Engineer: This site on a DUF4926 domain-containing protein mixes greasy side chains and exposed backbone with positive charges. How does a nanobody cover the first while satisfying the rest?

The target is: MNLLQAYEVVDSIYLLILDSAGKKALVVDTTDNGSVALLFETYEEETKVLNIAYNDRWNAIEVTVGVE

The starting nanobody is: QVQLQESGGGLVQAGGSLRLSCAASERLSSLNIVGWFRQGPGKEREFAAAISISDGKTYYADSVKGRFTISRDNDKNTVYLQMNSLKPDDTAVYYCAATADPDLWGPYVPRLYDYWGQGTQVTVSS

Analyst: It relies mostly on CDR3, which pairs with the target's backbone at Ala25 and Val27 and spreads side chains between the target's Leu38 and Trp58. Numbering is sequential along each chain, without an antibody scheme. All structures and binding effects here come from prediction, not laboratory measurement.

Engineer: Each round is compared with the best design so far, the incumbent. Would A100V, in CDR3, strengthen the binder's grip?

Analyst: No, predicted binding stays roughly where it was. Neither alanine nor valine touches the target steadily. Nearby contacts are gained and lost, apparently cancelling out, and the starting design remains the incumbent.

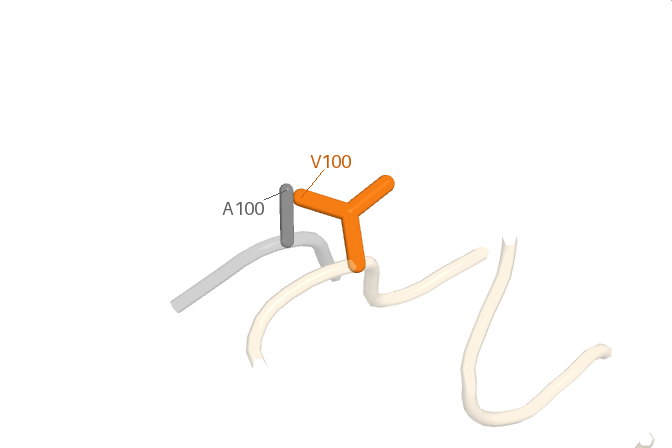
A100V, with no target residue near enough to draw; close-ups show the old side chain gray, the new orange and target residues blue. Each close-up shows one of several predicted models, with close polar atoms joined by dashes; a bond that most other predictions lack is treated as absent in the text.

Engineer: Before I put D103S on the order sheet, does it hurt binding?

Analyst: Yes, predicted binding suffers badly, and the binder has no reliable placement. Asp103 bonds to the target's Ala25 through backbone, which serine also has, so I infer that the acidic side chain shapes the loop or complements nearby target lysines.

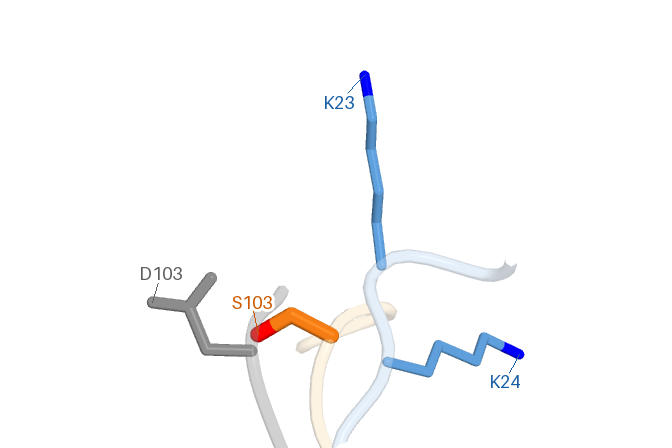
D103S beside target Lys23 and Lys24.

Engineer: Is L104I expected to increase affinity?

Analyst: No, a decrease is expected. Leu104 rests against the target's Val27 and Trp58, while isoleucine keeps only Trp58. Branching closer to the backbone probably spoils the fit.

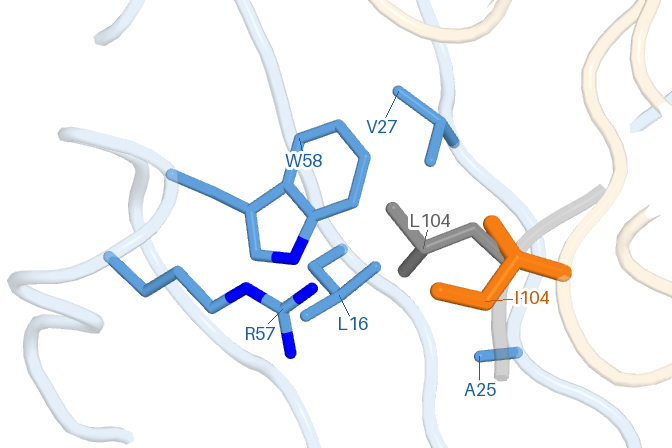
L104I near target Val27, Arg57 and Trp58.

Engineer: If we introduce W105Y, should the binder improve?

Analyst: No, expect a decline. Trp105 lies against the target's Lys24, Leu26 and Leu38. Tyrosine preserves the backbone bonds to Ala25 and Val27 but loses that packing, presumably because its smaller ring cannot span the patch.

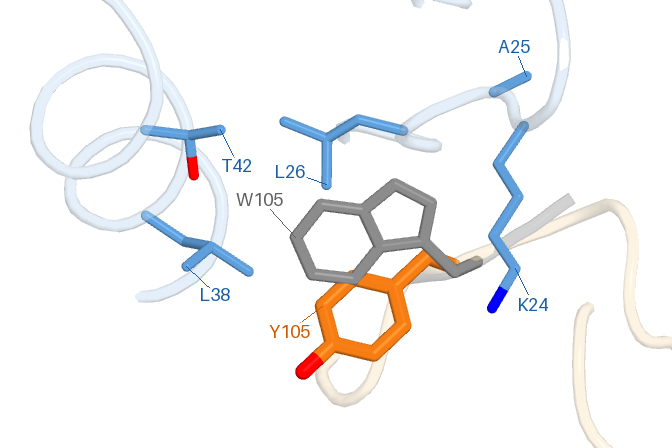
W105Y among target Lys24, Leu26 and Leu38.

Engineer: Can I order R111D without worrying about losing binding?

Analyst: No, binding is predicted to drop. Arg111 lies along the target's Tyr14 and Trp58 and hydrogen-bonds to the backbone of its Arg57. The short aspartate manages only a hydrogen bond to Tyr14.

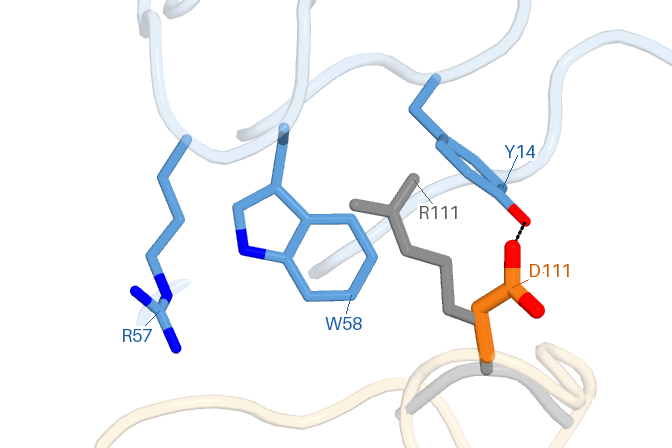
R111D near target Tyr14, Arg57 and Trp58.

Engineer: Would R111F strengthen the grip?

Analyst: No, the modelled grip weakens sharply, with no dependable docking. Phenylalanine could suit aromatic neighbours, but it cannot donate arginine's hydrogen bond, which may be why it fails.

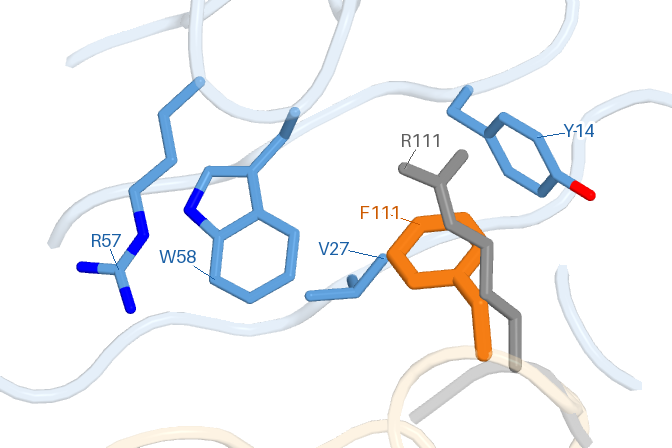
R111F near target Tyr14, Val27, Arg57 and Trp58.

Engineer: Does W105G hurt binding?

Analyst: Yes, severely in the prediction, which cannot place the binder with confidence. Glycine removes the ring covering the target's Leu26 and Leu38, and probably loosens the paired backbone too.

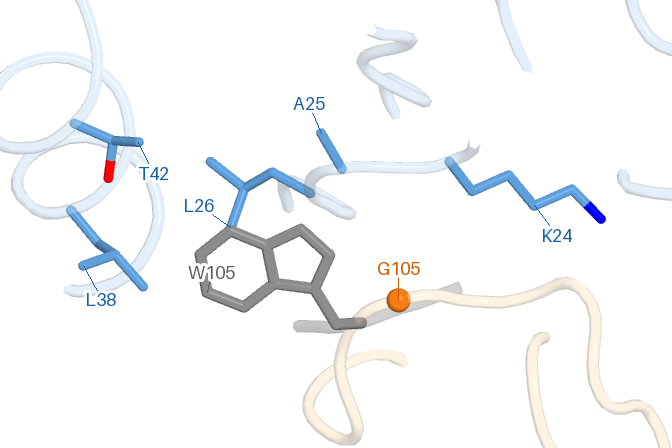
W105G among target Lys24, Leu26 and Leu38.

Engineer: Is L104F expected to raise affinity?

Analyst: No, a large decrease is expected, and the binding position becomes uncertain. Taken with isoleucine, this suggests that the space by the target's Val27 and Trp58 needs leucine's shape as well as its greasiness.

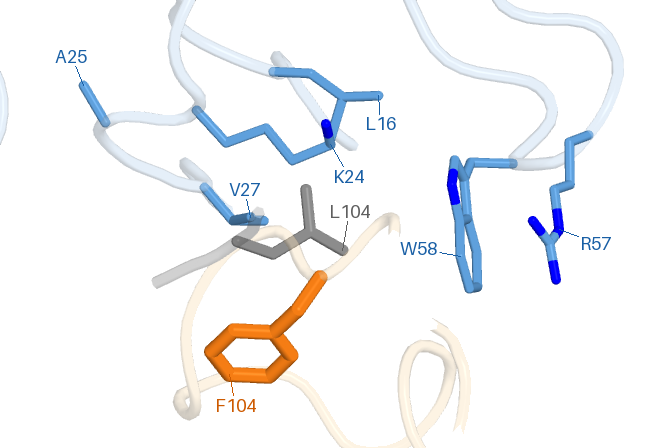
L104F near target Leu16, Val27 and Trp58.

Engineer: Should we expect an improvement from P102L?

Analyst: No, expect a steep decline, with no settled complex. Pro102 only grazes the target's Lys24, so contacts explain little. Its rigid ring may hold CDR3 in shape.

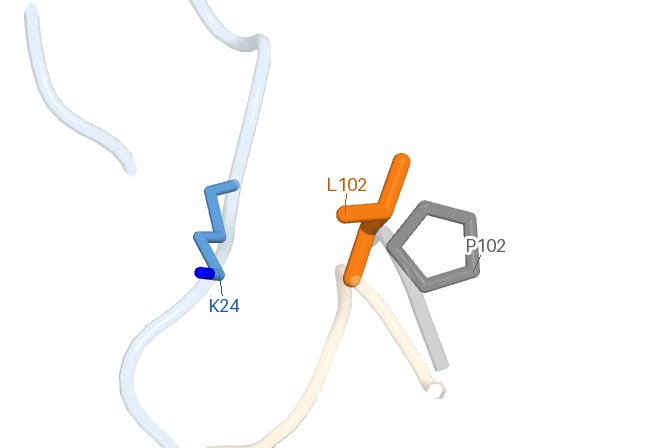
P102L overlaid on the incumbent's pose beside target Lys24.

Engineer: Can I safely order D103H?

Analyst: No, predicted binding falls heavily, again without a trustworthy arrangement. Histidine, like serine, could in principle keep the backbone bond to the target's Ala25. Both remove the negative charge, which supports a role for the acid.

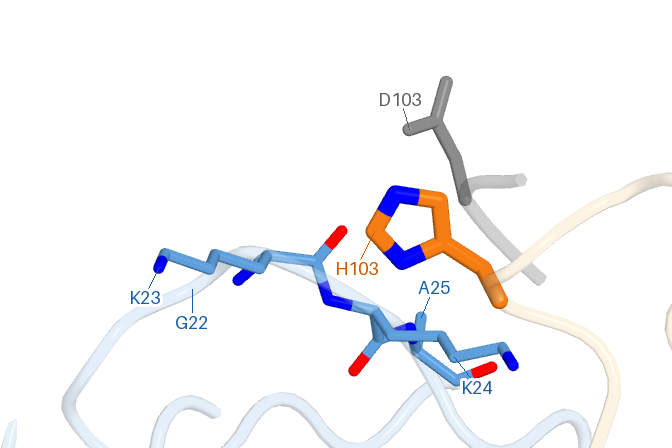
D103H overlaid on the incumbent's pose near target Lys23, Lys24 and Ala25.

Engineer: Would R111L tighten the grip?

Analyst: No, the computed grip is much weaker and the docking unreliable. Aspartate, phenylalanine and leucine all lack arginine's combination of a long stem, for the target's Tyr14 and Trp58, and a hydrogen-donating tip. The site seems to need both.

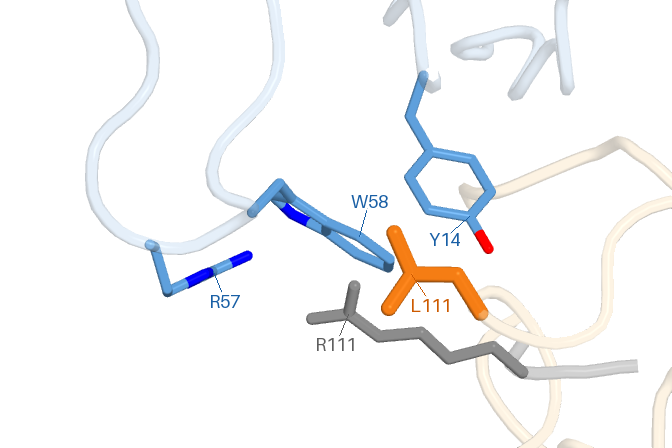
R111L near target Tyr14, Arg57 and Trp58.

Engineer: Before G106A goes on the order sheet, does it hurt?

Analyst: Yes, predicted binding suffers greatly, and no convincing placement emerges. Gly106 just brushes the target's Leu26 and Val27. A methyl may crowd that strand, or the loop may need a bend that only glycine makes easily.

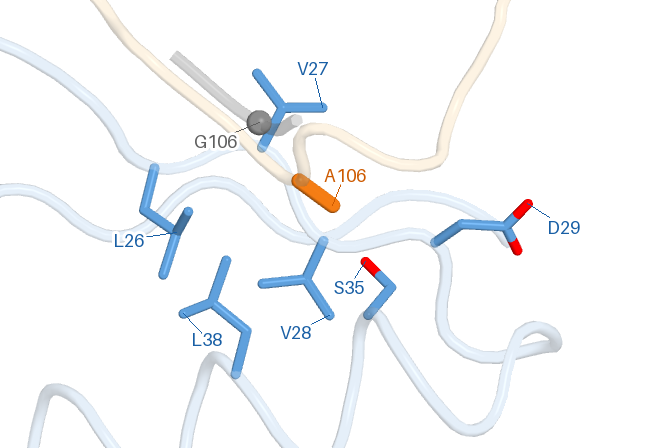
G106A overlaid on the incumbent's pose near target Leu26, Val27 and Leu38.

Engineer: Is Y108K expected to increase affinity?

Analyst: No, a decrease is expected. Tyr108 covers the target's helical Gly34, Ser35 and Leu38, whereas lysine retains only Gly34. A flat ring probably suits that surface better than a flexible, charged chain.

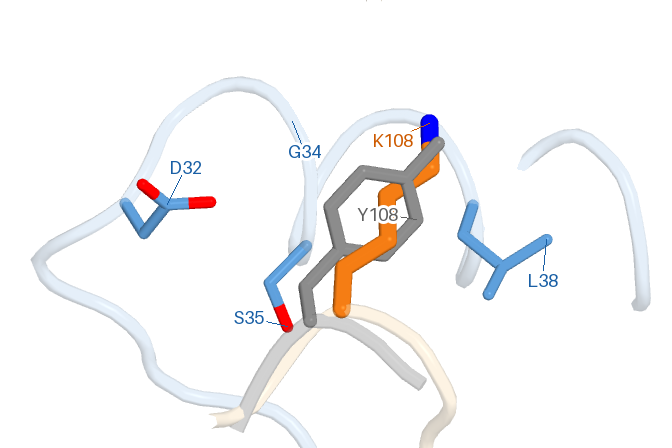
Y108K near target Asp32, Gly34, Ser35 and Leu38.

Engineer: If we introduce S52L, in CDR2, should the binder improve?

Analyst: Yes, improvement is expected. Neither serine nor leucine makes lasting contact with the target, so the contacts do not explain it. The effect may lie within the nanobody. S52L joins the incumbent.

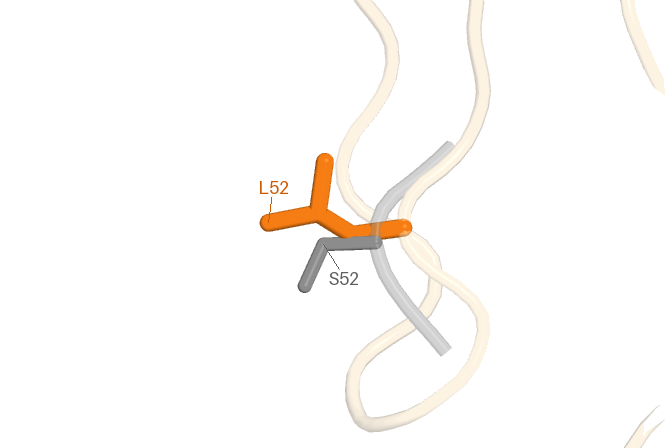
S52L, with no target residue near enough to draw.

Engineer: Can I add P110R, in CDR3, without losing binding?

Analyst: Yes, predicted binding improves. Neither residue touches the target steadily, but the neighbouring Val109 now reaches the target's Val28. Removing proline may let the loop settle differently. The incumbent now carries S52L and P110R.

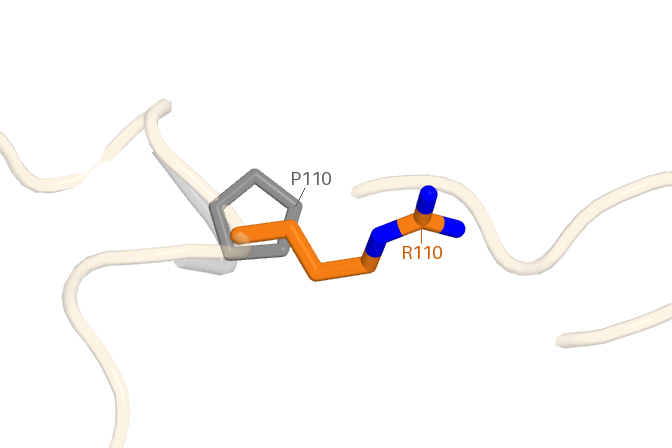
P110R, with no target residue near enough to draw.

Engineer: Would W105V strengthen that design's grip?

Analyst: No, the predicted grip weakens greatly. Valine keeps the backbone bonds and touches the target's Lys24 and Leu26, but misses Leu38. It fares worse than tyrosine did despite touching more, so contacts alone do not explain the size of the loss. All the variants here point to a need for tryptophan's broad ring.

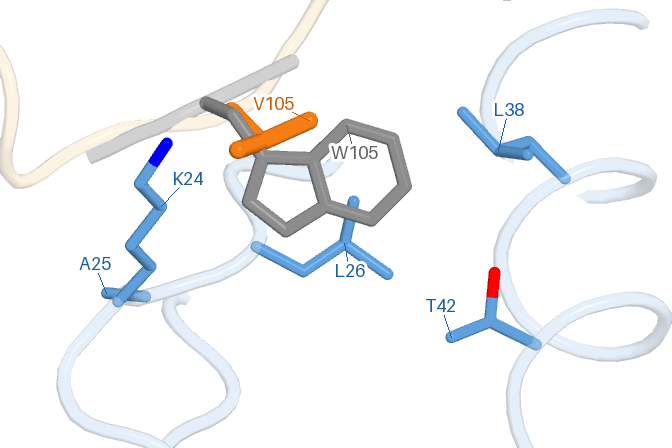
W105V among target Lys24, Leu26 and Leu38.

Engineer: Before I order N32D, in CDR1, does it hurt binding?

Analyst: No, it is predicted to help. The binder's Asn32 hydrogen-bonds to the target's Lys24, and aspartate turns that into a salt bridge, plausibly by adding the opposite charge with little change in shape. The binder's Asp101 also gains a backbone hydrogen bond to Lys24, and its Leu112 reaches the target's Val27, though Val109 lets go of Val28. The replacement is kept.

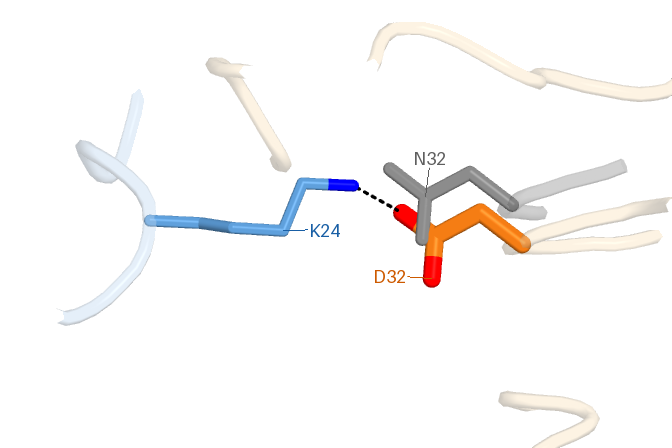
N32D beside target Lys24.

Engineer: Which design is best overall?

Analyst: The one carrying S52L, P110R and N32D. It has a confidently modelled interface and is predicted to bind far better than the start.

Its sequence is: QVQLQESGGGLVQAGGSLRLSCAASERLSSLDIVGWFRQGPGKEREFAAAILISDGKTYYADSVKGRFTISRDNDKNTVYLQMNSLKPDDTAVYYCAATADPDLWGPYVRRLYDYWGQGTQVTVSS

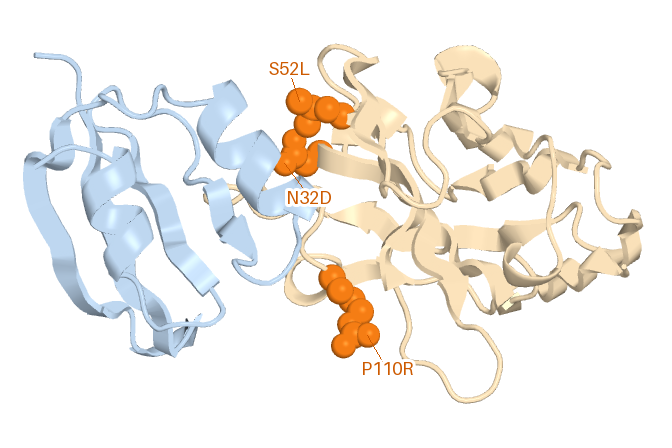
The final complex, target pale blue and binder pale orange, with side chains that differ from the start as orange spheres.

Engineer: So what does this target want from a binder?

Analyst: The predictions favor a CDR3 whose backbone, at Asp103 and Trp105, pairs with the target's Ala25 and Val27. They favor tryptophan at 105 across the target's Lys24, Leu26 and Leu38, leucine at 104 against its Val27 and Trp58, tyrosine at 108 over the helix, and arginine at 111 along Tyr14 and Trp58. The binder's Tyr59, Pro107, Val109 and Leu112 add nonpolar cover, though no round tests them.

At the edge, they favor an acid at binder position 32 facing the target's Lys24, along with Leu52 and Arg110, whose benefits appear indirect. Avoid shrinking Trp105, reshaping Leu104, trading Tyr108 for lysine, or making position 111 acidic or purely greasy. Keep Pro102, Asp103 and Gly106, whose side chains show little contact but whose replacement is predicted to cost dearly.